On UvrABC system protein C from Thermotoga maritima, the binder covers a patch where strands lie beside a helix. Aliphatic side chains form the middle of this surface, and glutamates and lysines line its edges. The binder is a nanobody, numbered sequentially along its chain rather than by an antibody scheme. All structures and binding effects here are computed, not measured, and may be mistaken.

Target sequence: MKEKIRKKILLAPEEPGVYIFKNKGVPIYIGKAKRLSNRLRSYLNPQTEKVFRIGEEADELETIVVMNEREAFILEANLIKKYRPKYAVRLKDTDF

Starting nanobody: DVQLQASGGGSVQAGGSLRLSCVASQNISSFKVMGWYRQVPGSQRERVALIYGDIAIYAGSVEGRFTISRDNAKNSIYLQMNNLKPEDSAVYYCRAENDRNYWGQGTQVTVSS

Modelled complex:
């Protein structure tokens, strides 16, 4: 994981939001959180191959604070629909 | 310190149109999300529209009638409100986000039958 992304995770607010991992300006993973700080810290100690690969491939992390969990859900859905990020599209067949 | 100034509210008959404006004290290109929210007395503030890049998201009750737009050159966002209904009457607030939420002062919209 790049040091600038690690620093961004450590400074993430305790707010609901959406997060976007990017590589060369392209979103590779889009997720939502009840608390951005709690969710993003899981990328510092990855428990799955998917989480590990996202953290290793990314060169940028964007965070977006929203007002509540419902707004996070709606924004995440619209961003995934638009960008079709690599890891969201490449979910295993058992996840359908 | 970010300041947002909302304007363009007023009184209009049902079926009419209004255009709200929100001017920021700093370059709005630094904001990731901007939007419009509304509140009637005794209720929670609700999302009317938000814009992230070229993605616009609307509340179902206003979809097809309202359009959010962004003008970086004028440091402004707008809400074009067409075919207004009495239930659209509220105080409208603009919002901007860049790791923190910033709120404008409200502008009153009143739609009469």

Round 1 makes I55V and I57L in CDR2, and predicted binding is stronger. Val55 keeps isoleucine's contacts with target Leu79 and Lys82 and adds Asn78, while residue 57 moves from target Ile74, Leu75 and Asn78 to Val66, Glu71 and Ile74. The whole nanobody shifts: its Tyr52 reaches target Ile20, its Tyr37 leaves target Met67 and Glu71, and its Lys32 loses a hydrogen bond to the target backbone. The reshaped pair may fit the helix better, though neither edit can be credited alone. Both enter the working design.

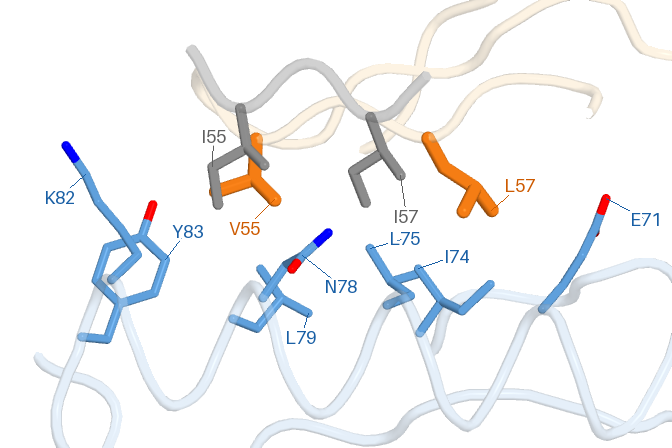
I55V and I57L beside target Ile74, Asn78, Leu79 and Lys82, with old side chains gray, new ones orange and target residues blue. Each close-up shows one of several predicted models, with close polar atoms joined by dashes; the description keeps to bonds found in a majority of the models.

Round 2 tries V55K, and predicted binding is much weaker. Valine rests against target Asn78, Leu79 and Lys82, whereas the lysine variant cannot be placed reliably. A long, positive side chain is probably ill suited to a spot between a leucine and another lysine.

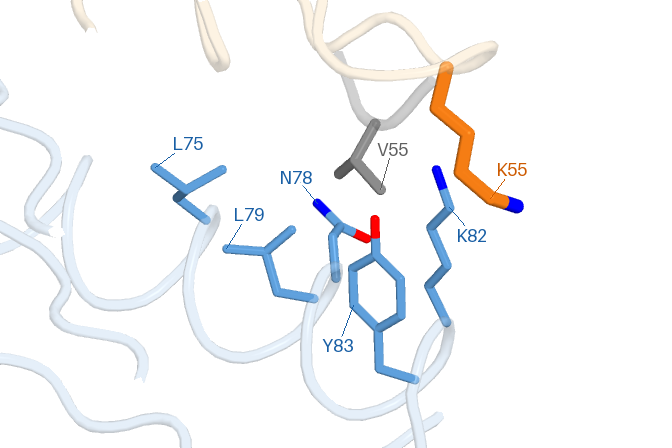
V55K near target Asn78, Leu79 and Lys82.

In round 3, Y52W and D54P in CDR2 leave predicted binding far weaker. Binder Tyr52 lies against target Ile20, Ile64 and Leu79 and hydrogen-bonds to Glu62, while binder Asp54 forms a salt bridge with target Lys82. The variant has no dependable pose. Tryptophan lacks the hydroxyl and proline the charge, so either loss could matter.

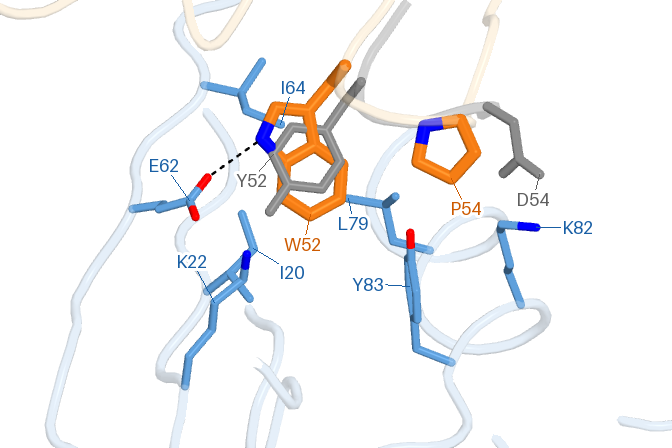
Y52W and D54P with target Ile20, Glu62, Ile64 and Lys82.

Round 4 pairs V33I in CDR1 with Y52Q, and predicted binding is again much weaker. Both original side chains touch target Ile64, and without them the binding geometry is uncertain. Glutamine can hydrogen-bond but presumably cannot replace the ring's broad surface, and isoleucine may add unwelcome bulk.

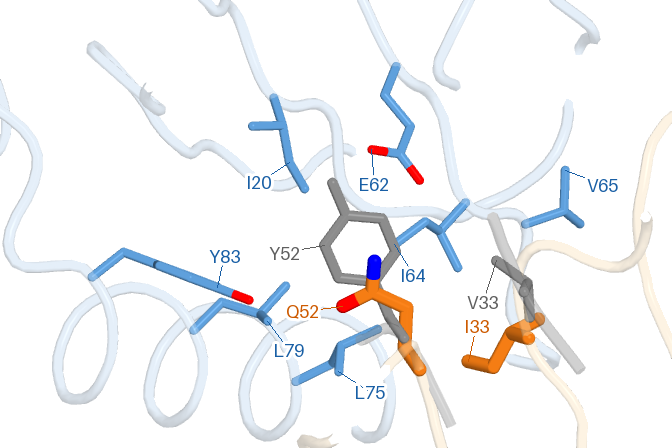
V33I and Y52Q around target Glu62, Ile64 and Leu79.

With K32N in CDR1 and N98D in CDR3, round 5 gives stronger predicted binding. Asn32 gives up the lysine's salt bridge with target Glu60 but still touches Glu62. Binder residue 98 makes no lasting contact in either form, yet its neighbor Asp99 gains a salt bridge with target Lys8. A more negative binder surface may suit that lysine. The two edits are carried forward together.

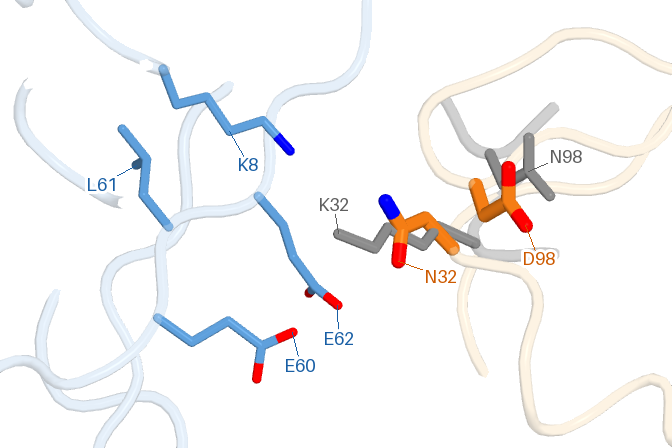
K32N and N98D with target Lys8, Glu60 and Glu62.

Round 6 makes the single CDR2 edit Y58N, and predicted binding becomes stronger. Tyrosine and asparagine both only graze target Glu71, so direct contacts do not explain the gain. Asn58 joins the working design.

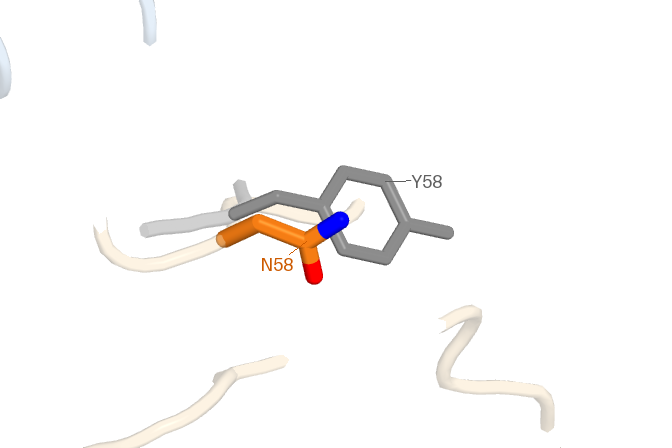
Y58N, with no target residue near enough to draw.

Round 7 combines S30N in CDR1 with the reversal N58Y, for much weaker predicted binding. Binder residue 30 has no steady partner before or after, and residue 58 stays at the fringe of target Glu71. Undoing the previous gain likely contributes, although the contacts show no cause.

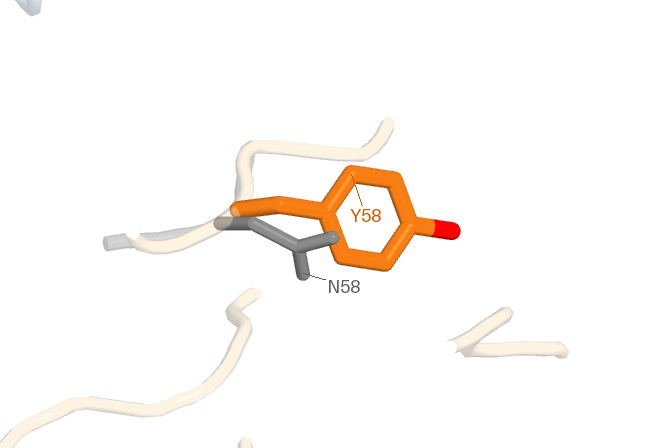
N58Y, with no target residue within drawing range.

In round 8, E97Q in CDR3 makes predicted binding far weaker. Glu97 has no steady target contact in the working design, while Gln97 hydrogen-bonds to the backbone of target Thr63. An added bond is thus no guarantee of improvement, and the lost negative charge may matter in ways that contacts do not reveal.

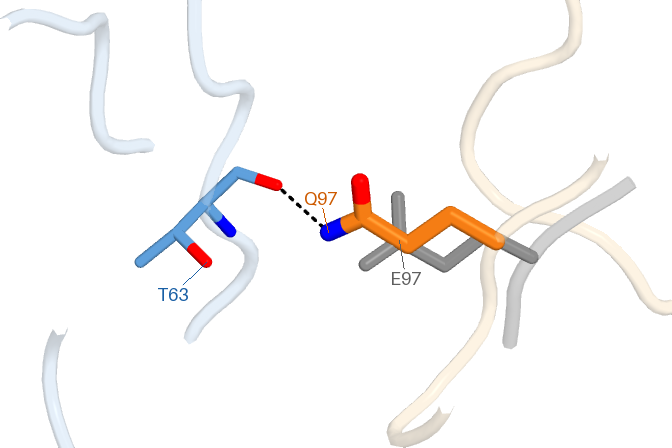
E97Q beside target Thr63.

Round 9 tests R100S in CDR3, and predicted binding is essentially unchanged. Neither side chain engages the target consistently, and the working design keeps Arg100. Simply making the loop more negative does not appear to be enough.

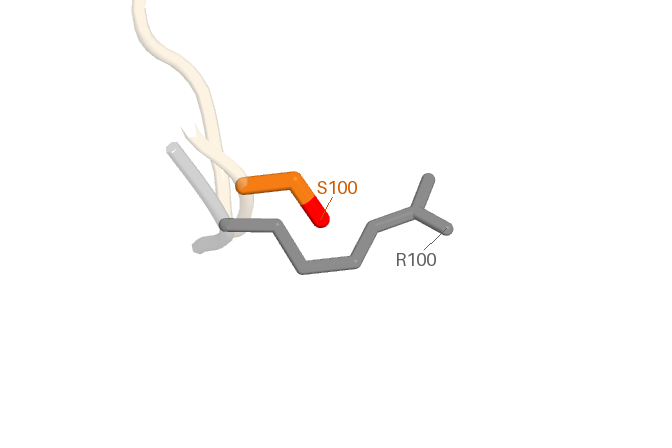
R100S, with no target residue close enough to show.

Round 10 brings S30N and E97Q together, and predicted binding is much weaker. Binder residue 30 still lacks a partner, Gln97 only brushes target Thr63, and binder Val55 loses touch with target Asn78. Since E97Q is costly alone, the result says little about S30N.

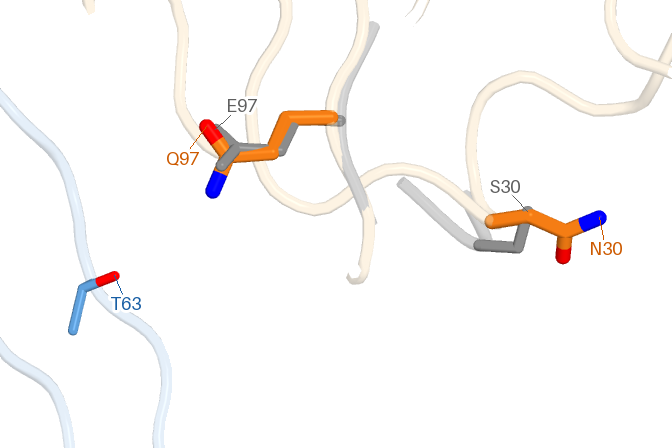
S30N and E97Q with target Thr63.

F31I in CDR1 accompanies N58Y in round 11, and predicted binding is weaker. Neither version of binder residue 31 holds a target contact, and residue 58 remains marginal to target Glu71. Binder Asn32 gains a hydrogen bond to target Glu62. The contacts leave the decline unexplained, but it agrees with the earlier preference for Asn58.

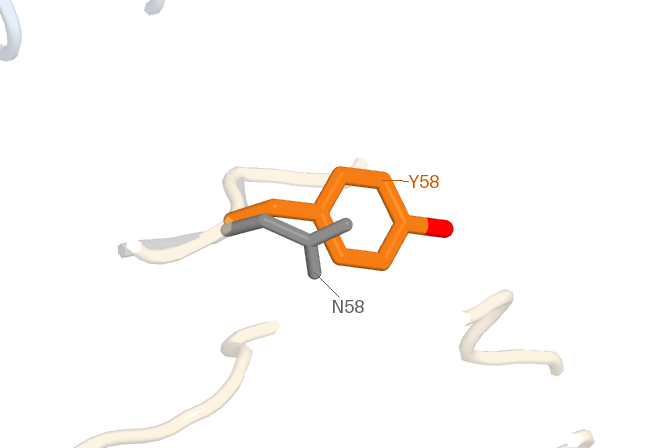
N58Y, without any target residue near enough to appear.

Round 12 introduces G53W and L57H in CDR2, giving far weaker predicted binding. Glycine only skims target Tyr83, and tryptophan adds just glancing contacts with Lys22 and Glu62. His57 meets target Glu71, Ile74 and Leu75, as leucine now does. Elsewhere, binder Asn32 gains a hydrogen bond to target Glu62, and binder Val55 loses target Asn78. Polar histidine may suit the aliphatic patch poorly, or the loop may need glycine's flexibility.

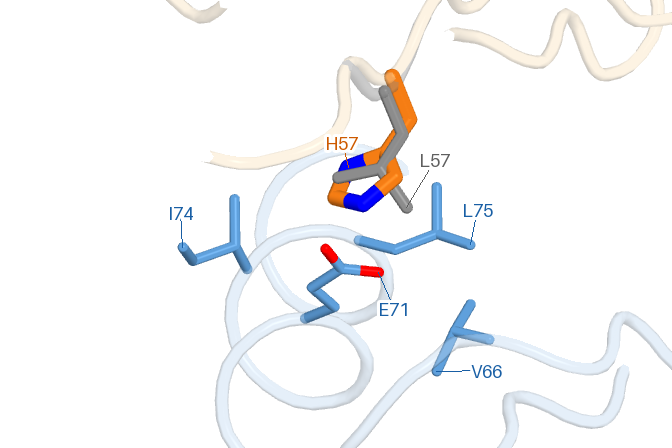
L57H against target Glu71, Ile74 and Leu75.

After L50A and L57S in round 13, predicted binding is much weaker. These CDR2 leucines cover different parts of the site, with Leu50 on target Ile64 and Leu57 on target Glu71, Ile74 and Leu75. The smaller replacements yield no reliable pose, plausibly because too much nonpolar surface is gone.

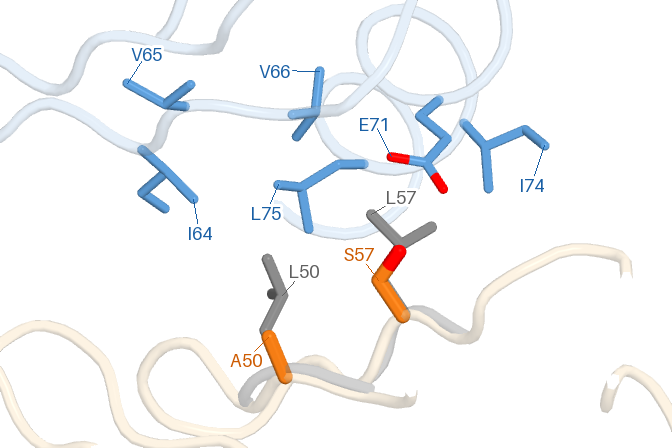
L50A and L57S, laid onto the earlier design's pose, near target Ile64, Ile74 and Leu75.

Round 14 makes L50D and V55K, and predicted binding is far weaker. Charges replace the nonpolar groups that meet target Ile64 and Leu79, and the variant's placement is uncertain. Burying an aspartate is probably costly, but V55K alone already causes a large loss, so the effect of L50D is unresolved.

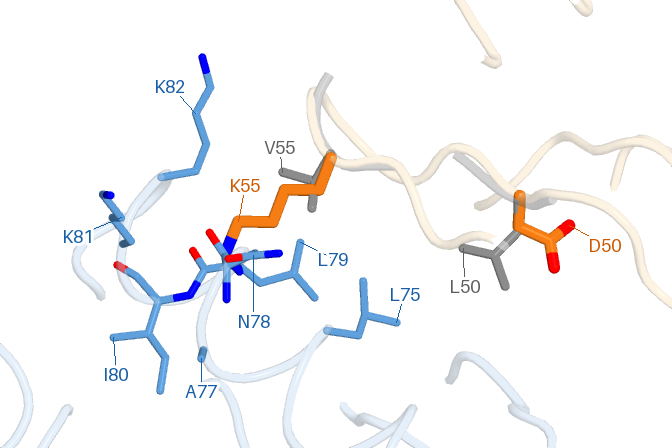
L50D and V55K, overlaid on the earlier design's pose, with target Asn78, Leu79 and Lys82.

In round 15, Y52R and the CDR3 edit D99N give much weaker predicted binding. Arg52 keeps contact with target Ile20 and Ile64, forms a salt bridge with Glu62 and hydrogen-bonds to Tyr83. However, it loses target Leu79 and sits near the like charge of Lys22. Binder Asn99 also forfeits the salt bridge with target Lys8. These costs seem to outweigh the new polar bonds, though the edits cannot be separated.

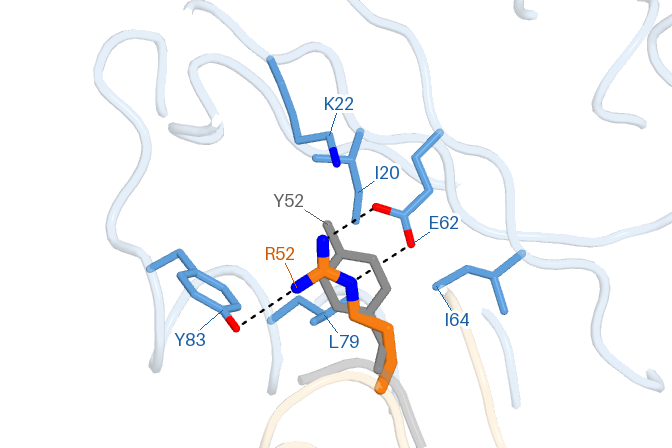
Y52R among target Ile20, Lys22, Glu62, Ile64 and Tyr83.

Round 16 combines V33I with D54P, and predicted binding is much weaker. Ile33 touches target Ile64 as valine does, while Pro54 rests against target Lys82 without aspartate's salt bridge. The missing charge pair is a plausible cause, but a stiffened loop or the bulkier residue 33 could also contribute.

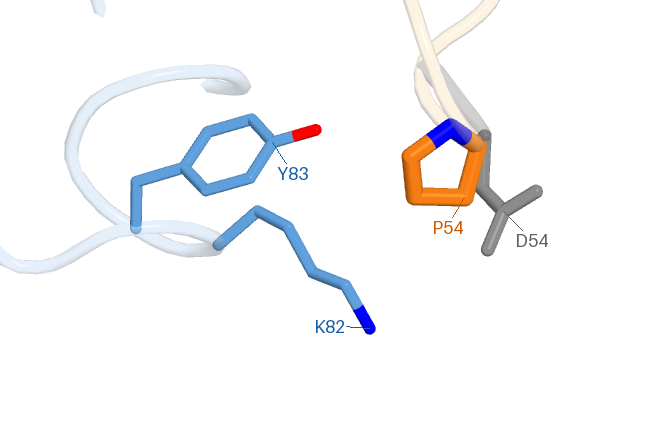
D54P beside target Lys82 and Tyr83.

The best design overall is the working design from round 6, carrying K32N, I55V, I57L, Y58N and N98D. Its predicted binding is much stronger than that of the starting nanobody, and its interface is modelled with confidence.

Final nanobody: DVQLQASGGGSVQAGGSLRLSCVASQNISSFNVMGWYRQVPGSQRERVALIYGDVALNAGSVEGRFTISRDNAKNSIYLQMNNLKPEDSAVYYCRAEDDRNYWGQGTQVTVSS

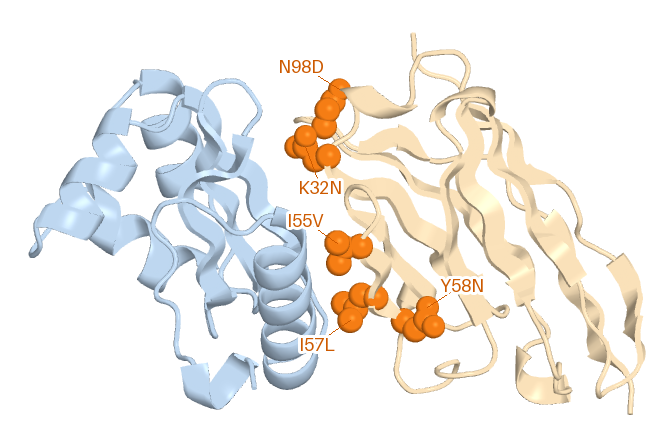
The final complex, with the target pale blue, the binder pale orange and side chains that differ from the start as orange spheres.

The predictions favor a binder whose CDR2 covers the target's nonpolar middle. Binder Tyr52 spans target Ile20, Ile64, Leu79 and Tyr83 while hydrogen-bonding to Glu62. Aliphatic binder residues complete the cover: Val33 and Leu50 on target Ile64, and Val55 and Leu57 along the helix. Around them, binder Arg47, Asp54 and Asp99 form salt bridges with target Glu71, Lys82 and Lys8, respectively. The binder's Asn58 and Glu97 are preferred despite little direct contact, and Asn32 and Asp98 are favored as a pair.

The clearest things to avoid in the binder are lysine at 55, glutamine at 97 and a return to tyrosine at 58. On the less direct evidence of paired edits, the predictions also disfavor replacing Tyr52, making the two leucines small or polar, and removing the acidic side chains that face the target's lysines.